# Shaping a nanobody interface against TusB

The starting design was a 124-residue nanobody (VHH) modelled against sulfurtransferase complex subunit TusB from a Halieaceae bacterium. All structures and binding changes described here were computational predictions, not experimental observations.

Target sequence: MILHLLHNPALYRDCAALLTEHDTLLLLDDATDDTFIRSLTHLPCAVKVLDSADSRTKGQPLEPQRITVDEWVRLVIAHRHSMTWG

Starting nanobody: QVQLQESGGGLVQAGGSLRLSCAASGRTSSLFLTGWFRQAPGKEREFVAAVLSKYGNTYYADSVKGRFTISRDNAKNTVFLQMNSLKPEDTAVYYCAGAKRLHGGLDEDGMDYWGKGTQVTVSS

A model of the two together, with the target as the first chain:
């Protein structure tokens, strides 16, 4: 069970290749971009995104759960292993 | 490379207050978080409090919540721990610690940099 922290959309294909149904993908920094999120298709695991002050991503094919900074910290604490992309 | 220097430790009566300072130097822009740990004699080092550099969010161990306040002065790369309502159980060496990114949780394994520590002794 791995928490994947994706900061850079350019690393998405490499990150996605390692995802399992037991993992979680968290989108951060440049990977919170609406255009990038709209490009995502079905993934084998939960997808979460760090919420911004401007949350305009509703109605997309993949709707990541929006989380706060406090929820981000709790996710990292709850996972024994994490991988950082970018 | 980041260097962390603690100050402000000492002897205080139960119910008293102390303010610890942690001055960061070197490549301080690489710090994602700065925090405090403590180690009492014969015990493992434990998390006390942390603050995120960019976001300003703060986190506390349950044992100090409501009594301790962590804060940051960005202009001086300094993090403070205000310790109020001190108890003899708070007696420990207090360490400043920092991390370049949020990894491994808010525990020893998640920290990249450590200060040398400052002694806090709370007398009954």
């Amino acid at each position: 069970m791995i928490l994947h922290l994706l900061h850079n959309p350019a690393l998405y294909r490499d990150c996605a290749a390692l995802l399992t149904e037991h993992d979680t993908l968290l989108l951060l920094d440049d990977a919170t971009d609406d255009t990038f999120i709209r490009s995502l298709t079905h993934l084998p695991c939960a997808v979460k995104v760090l919420d911004s002050a401007d949350s305009r991503t509703k109605g997309q094919p993949l709707e990541p759960q929006r989380i706060t900074v406090d929820e981000w910290v709790r996710l990292v604490i709850a996972h024994r292993h994490s991988m950082t992309w970018g | 490379q980041v260097q962390l220097q603690e100050s402000g430790g000492g002897l205080v009566q139960a119910g008293g207050s102390l303010r610890l300072s942690c001055a960061a130097s070197g490549r301080t822009s690489s710090l994602f978080l700065t925090g405090w740990f403590r180690q009492a004699p014969g015990k493992e080092r434990e998390f006390v409090a942390a603050v995120l550099s960019k976001y300003g969010n703060t986190y506390y161990a349950d044992s100090v919540k409501g009594r301790f306040t962590i804060s940051r002065d960005n202009a001086k790369n300094t993090v403070f721990l205000q310790m109020n309502s001190l108890k003899p159980e708070d007696t420990a060496v207090y360490y400043c610690a920092g991390a370049k990114r949020l990894h491994g949780g808010l525990d020893e394994d998640g920290m990249d940099y450590w200060g040398k520590g400052t002694q806090v002794t709370v007398s009954s």

Numbering is sequential along each chain and follows no antibody scheme. The nanobody sat mainly against a target helix carrying V69, D70, W72, V73, V76 and I77. F32 in CDR1 rested on target W72. In CDR2, Y55 covered target L50, V69 and W72, while N57 and Y59 hydrogen-bonded to D70 and lay against V69 and V73, respectively. In CDR3, R101 met target strand residue T84, L102 nestled among W72, V73 and V76, and L106 touched I77.

Each trial was compared with the baseline, meaning the best design up to that point.

## Trial 1: Position 32

Changing F to W at position 32 reduced predicted binding. The phenylalanine had rested on target W72, but the tryptophan variant could not be placed reliably. The larger ring may have crowded its neighbor.

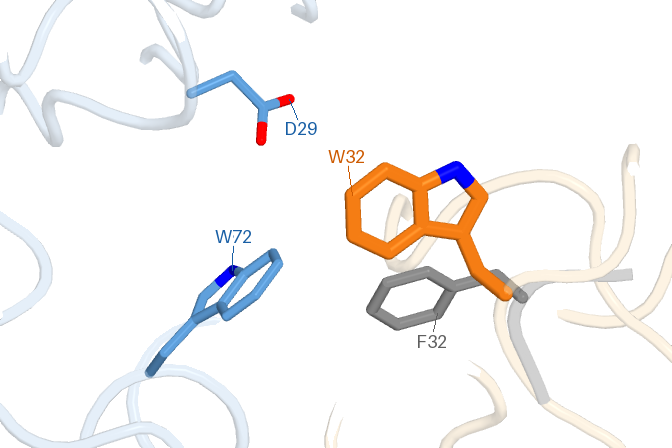
F to W at position 32 is shown near target D29 and W72, with the old side chain gray, the new one orange and target residues blue. The close-ups each come from a single predicted structure, whose polar contacts are dashed; some don't hold up in repeat predictions, and the text doesn't count them.

## Trial 2: Position 107

With D to R at position 107, predicted binding was essentially unchanged. The aspartate had no consistent partner, and the arginine only grazed target V76 and H79. Nanobody R101 gained a hydrogen bond to target H7, without evident benefit. The mutation was not kept.

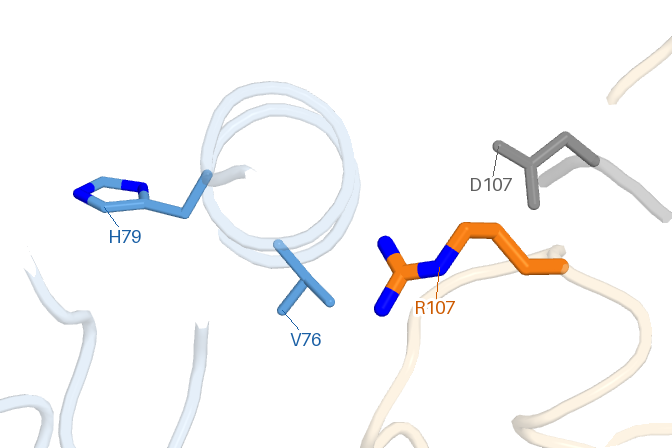
D to R at position 107 is shown with target V76 and H79.

## Trial 3: Position 104

G to D at position 104 left computed binding about level. Both residues merely brushed target V76, so the added charge apparently found no partner. Nanobody H103 picked up a backbone hydrogen bond to target S82, but the baseline stayed as it was.

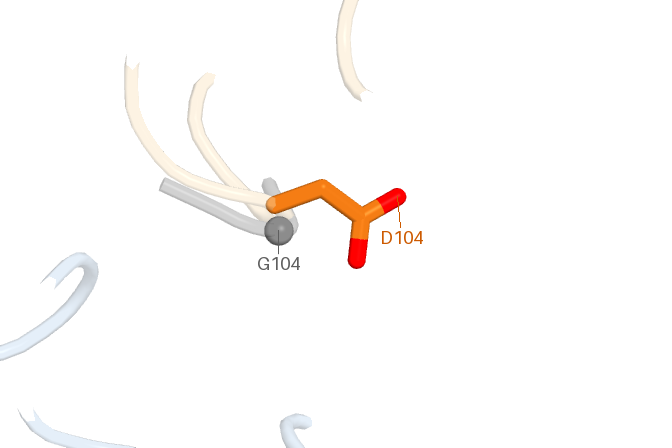
G to D at position 104 is shown, with no target residue near enough to draw.

## Trial 4: Positions 103, 104 and 106

H to T at position 103, G to R at position 104 and L to F at position 106 together improved predicted binding. H103 had only skimmed target V76, whereas T103 made a backbone hydrogen bond to S82. R104 stayed peripheral, near target V76 and R80. F106 kept the leucine's contact with I77 and also reached V73, and nanobody R101 gained a hydrogen bond to target H7.

Broader coverage of the greasy helix face was a plausible explanation, but no mutation could be credited alone. All three entered the baseline.

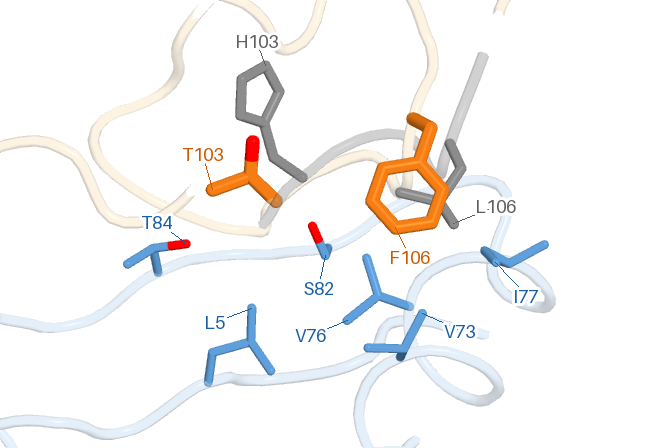
L to F at position 106 and H to T at position 103 are shown with target L5, V73, V76, I77, S82 and T84.

## Trial 5: Position 101

Computed binding went down with R to S at position 101. The arginine had lain against target H7 and T84, hydrogen-bonding to H7 and the backbone of G86. Serine held no lasting contact, presumably because it was too short.

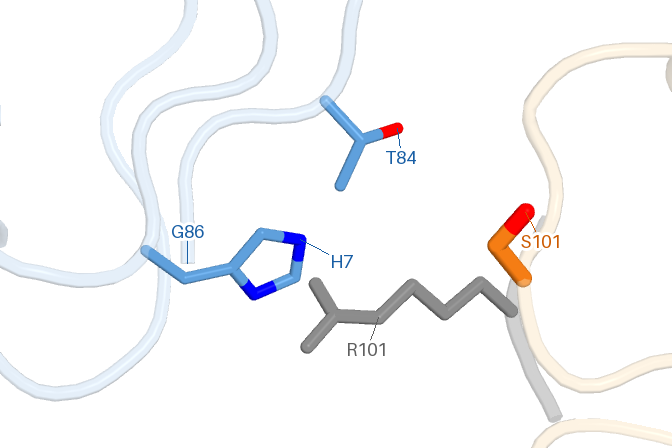
R to S at position 101 is shown with target H7, T84 and G86.

## Trial 6: Position 59

Y to V at position 59 gave a much poorer predicted binder. Tyrosine had hydrogen-bonded to target D70 while leaning on V73. Valine offered neither the hydroxyl nor the reach, which may explain why no dependable binding arrangement emerged.

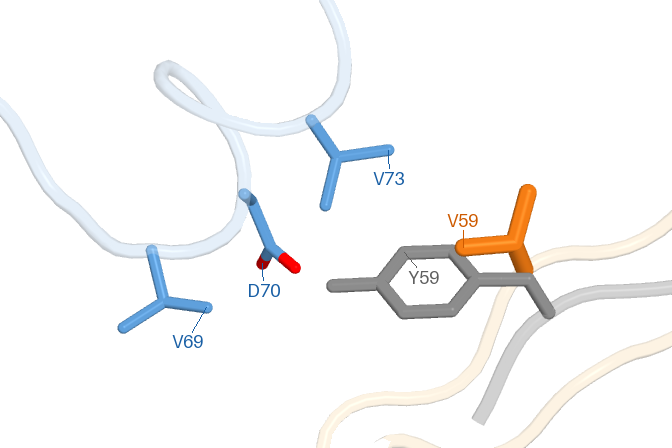
Y to V at position 59 is shown with target V69, D70 and V73.

## Trial 7: Position 59

Y to E at position 59 was computed to be strongly unfavorable, and the nanobody's placement became uncertain. Glutamate removed the ring that had covered target V73. It would also have brought a negative charge toward D70, where tyrosine had supplied a hydrogen bond.

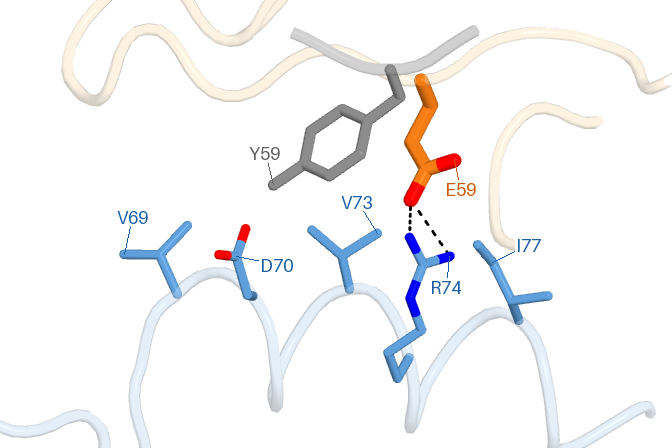
Y to E at position 59 is shown with target V69, D70, V73, R74 and I77.

## Trial 8: Position 102

Predicted binding was reduced by L to Q at position 102. Glutamine still touched target W72 and V76 but lost V73, and nanobody R101 lost its hydrogen bond to H7. A polar amide probably suited this hydrophobic patch less well than leucine.

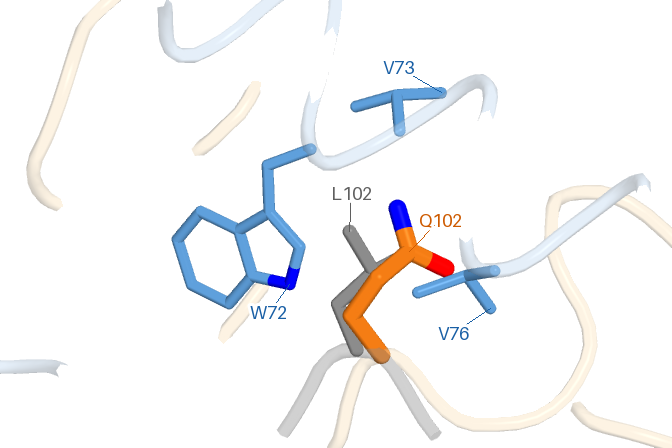
L to Q at position 102 is shown with target W72, V73 and V76.

## Trial 9: Position 101

R to E at position 101 lowered computed binding. Glutamate retained contact with target T84 but lost H7 and the bond to the G86 backbone. As with serine, the likely problem was the absence of arginine's long reach and hydrogen-bond-donating tip.

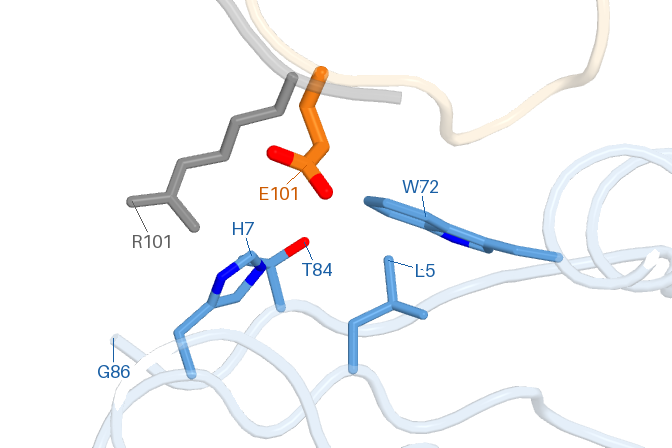
R to E at position 101 is shown with target L5, H7, W72, T84 and G86.

## Trial 10: Position 59

With Y to L at position 59, computed binding fell sharply, and no trustworthy complex was obtained. Leucine could in principle have covered target V73, but it could not hydrogen-bond to D70. Taken with valine and glutamate, this suggested that the site relied on tyrosine's combination of ring and hydroxyl.

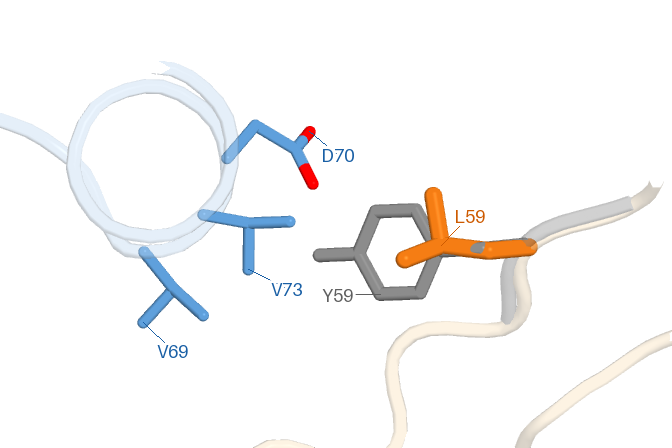
Y to L at position 59 is overlaid on the baseline's pose, with target V69, D70 and V73.

## Trial 11: Position 102

L to F at position 102 made little difference to predicted binding. The ring contacted target V73 and V76 but gave up W72. Its greater hydrophobic surface may have offset that loss. Leucine stayed in the baseline.

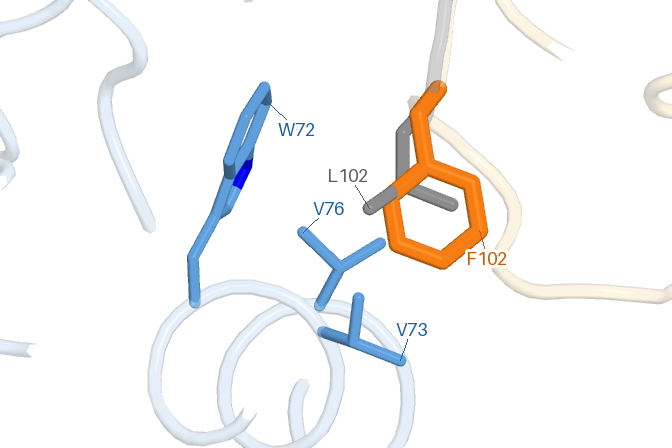
L to F at position 102 is shown with target W72, V73 and V76.

## Trial 12: Position 105

G to N at position 105 greatly reduced predicted binding. Glycine had only brushed target V76 and I77, yet the variant had no well-defined placement. Such light contacts did not explain the result, though the loop may have needed glycine's small size or backbone freedom.

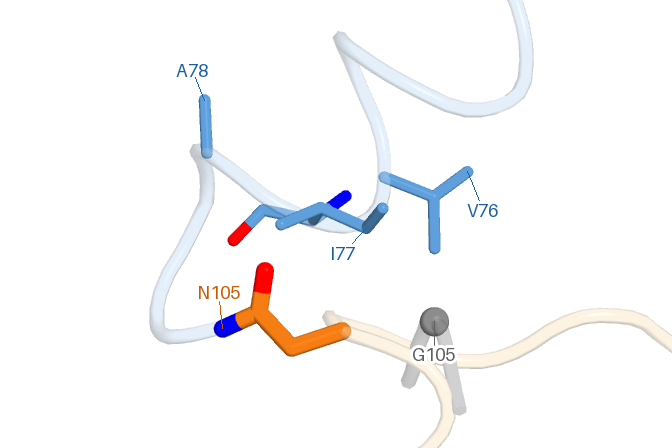
G to N at position 105 is overlaid on the baseline's pose, with target V76, I77 and A78.

## Trial 13: Position 52

P in place of L at position 52 was computed to be highly unfavorable. Leucine had made only glancing contact with target V69 and V73, and the variant's position on the target was unresolved. Proline restricts the backbone and lacks an amide hydrogen, so it may have distorted CDR2, which carried Y55, N57 and Y59.

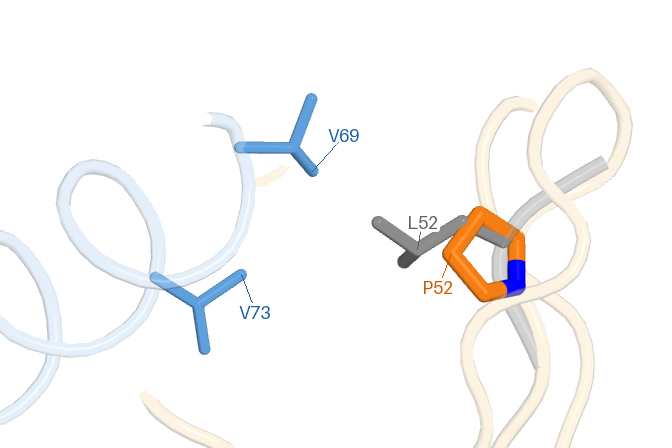
L to P at position 52 is overlaid on the baseline's pose, with target V69 and V73.

## Trial 14: Position 57

N to I at position 57 produced a poorer predicted binder. Isoleucine preserved the contact with target V69 but could not replace asparagine's hydrogen bond to D70. Nanobody R101 also lost its bond to H7. The result again suggested that D70 was best met by polar donors.

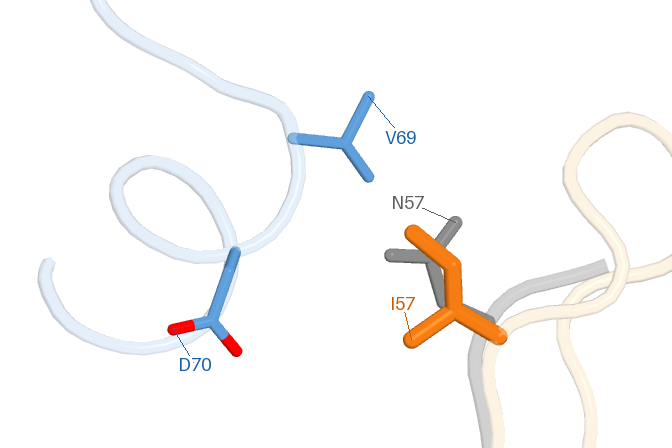
N to I at position 57 is shown with target V69 and D70.

## Trial 15: Position 32

Computed binding went up with F to L at position 32. Leucine rested on target W72, just as phenylalanine had. Elsewhere, nanobody T103 gained contact with target S82 and a hydrogen bond to T84, while R101 lost its bond to H7.

Given the tryptophan result, a smaller side chain here may have let CDR3 settle more closely against the strand. L32 joined the baseline.

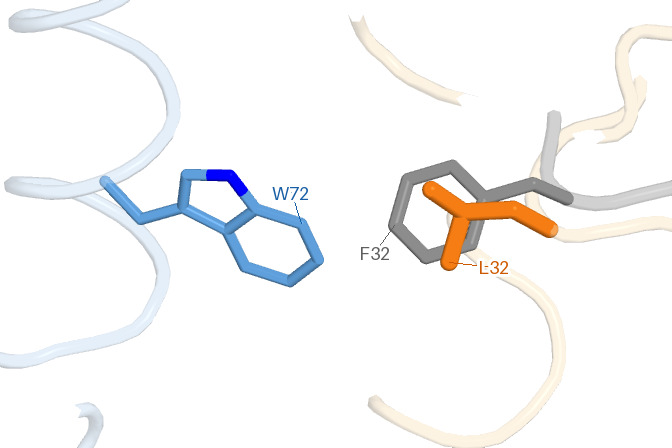
F to L at position 32 is shown with target W72.

## Trial 16: Position 106

F to S at position 106 drove computed binding far down and left no credible docking arrangement. Phenylalanine had spanned target V73 and I77. A small polar serine would probably have left that hydrophobic surface uncovered.

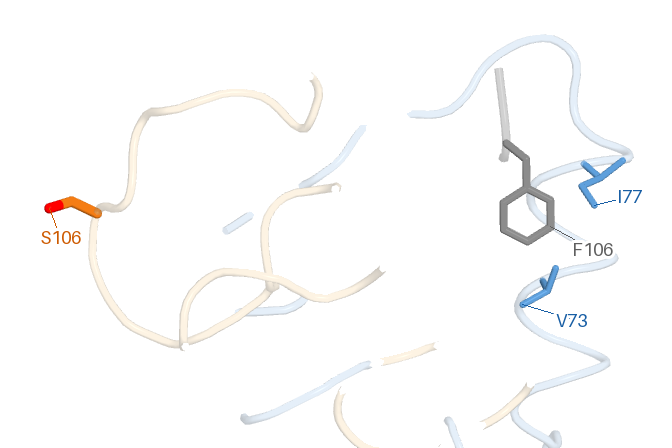
F to S at position 106 is overlaid on the baseline's pose, with target V73 and I77.

## Trial 17: Position 102

L to Y at position 102 gave a far poorer predicted binder. Leucine had fitted among target W72, V73 and V76, whereas the tyrosine variant could not be positioned with any certainty. Phenylalanine had been tolerated, so burying the extra hydroxyl was a possible cause, although that comparison predated L32.

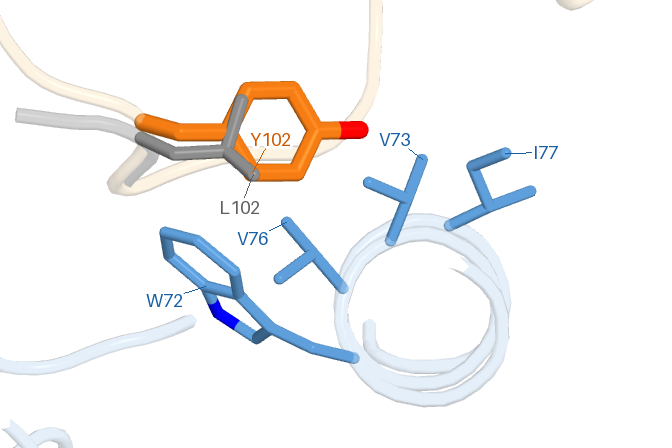
L to Y at position 102 is shown with target W72, V73, V76 and I77.

## Trial 18: Positions 52, 101 and 106

L to V at position 52, R to G at position 101 and F to I at position 106 together reduced predicted binding severely. No reliable complex was obtained. In the baseline, L52 had grazed target V69 and V73, R101 had engaged H7, T84 and G86, and F106 had covered V73 and I77. Losing the arginine fitted the earlier setbacks at that position, but the individual effects could not be separated.

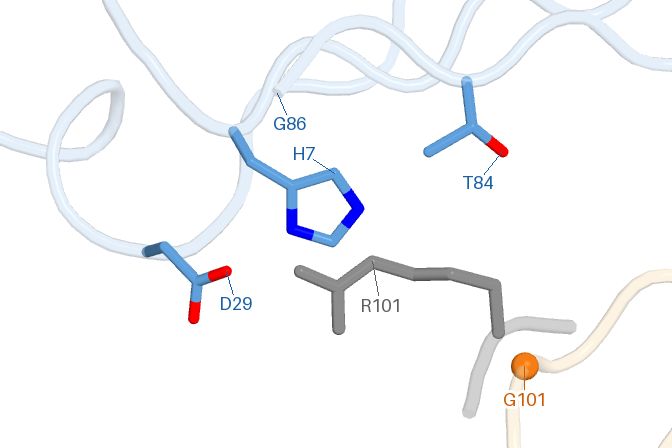
R to G at position 101 is shown with target H7, D29, T84 and G86.

## Trial 19: Position 102

L to M at position 102 improved predicted binding and was kept. Methionine touched the same target residues as leucine, namely W72, V73 and V76, so the contacts alone did not explain the gain. Its flexible, unbranched and nonpolar side chain may have followed the surface more snugly.

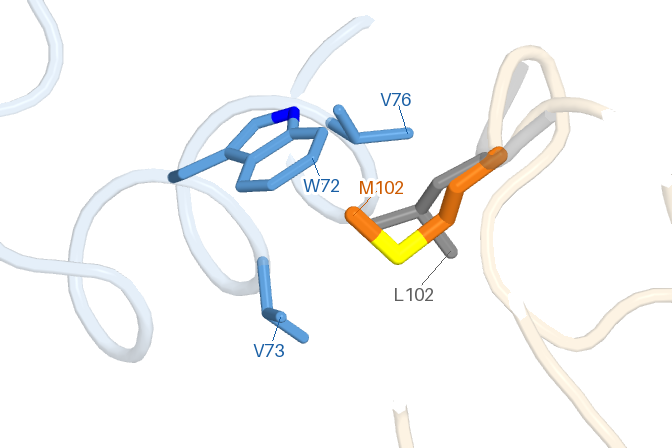
L to M at position 102 is shown with target W72, V73 and V76.

## The resulting design

The best design came from trial 19 and carried L32, M102, T103, R104 and F106. It was a far better predicted binder than the start, although confidence in its modelled interface was only moderate. That interface also included a salt bridge between nanobody K54 and target D29.

Final nanobody: QVQLQESGGGLVQAGGSLRLSCAASGRTSSLLLTGWFRQAPGKEREFVAAVLSKYGNTYYADSVKGRFTISRDNAKNTVFLQMNSLKPEDTAVYYCAGAKRMTRGFDEDGMDYWGKGTQVTVSS

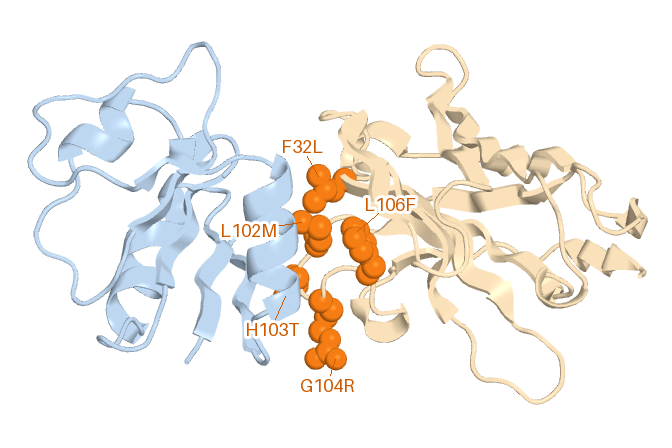
The whole final complex is shown with the target pale blue, the nanobody pale orange and side chains that differ from the start as orange spheres.

## What this target wanted from a binder

The predictions favored well-fitted nonpolar side chains along the target helix: leucine at nanobody position 32 against W72, methionine at 102 among W72, V73 and V76, and phenylalanine at 106 across V73 and I77. Y55 also covered target L50, V69 and W72, but was never varied.

Around that hydrophobic patch, they favored hydrogen-bond donors, with nanobody N57 and Y59 facing target D70 and R101 reaching toward T84 and the G86 backbone. T103 complemented the strand at S82 and T84, though its contribution was not isolated.

The predictions argued against tryptophan at nanobody position 32, polar groups at 102 or 106, and replacing N57, Y59 or R101 with the residues tried. Proline at 52 and asparagine in place of G105 were also strongly disfavored, even though the original residues hardly contacted the target. Charge changes at the peripheral positions 104 and 107, tested singly, offered no clear predicted benefit.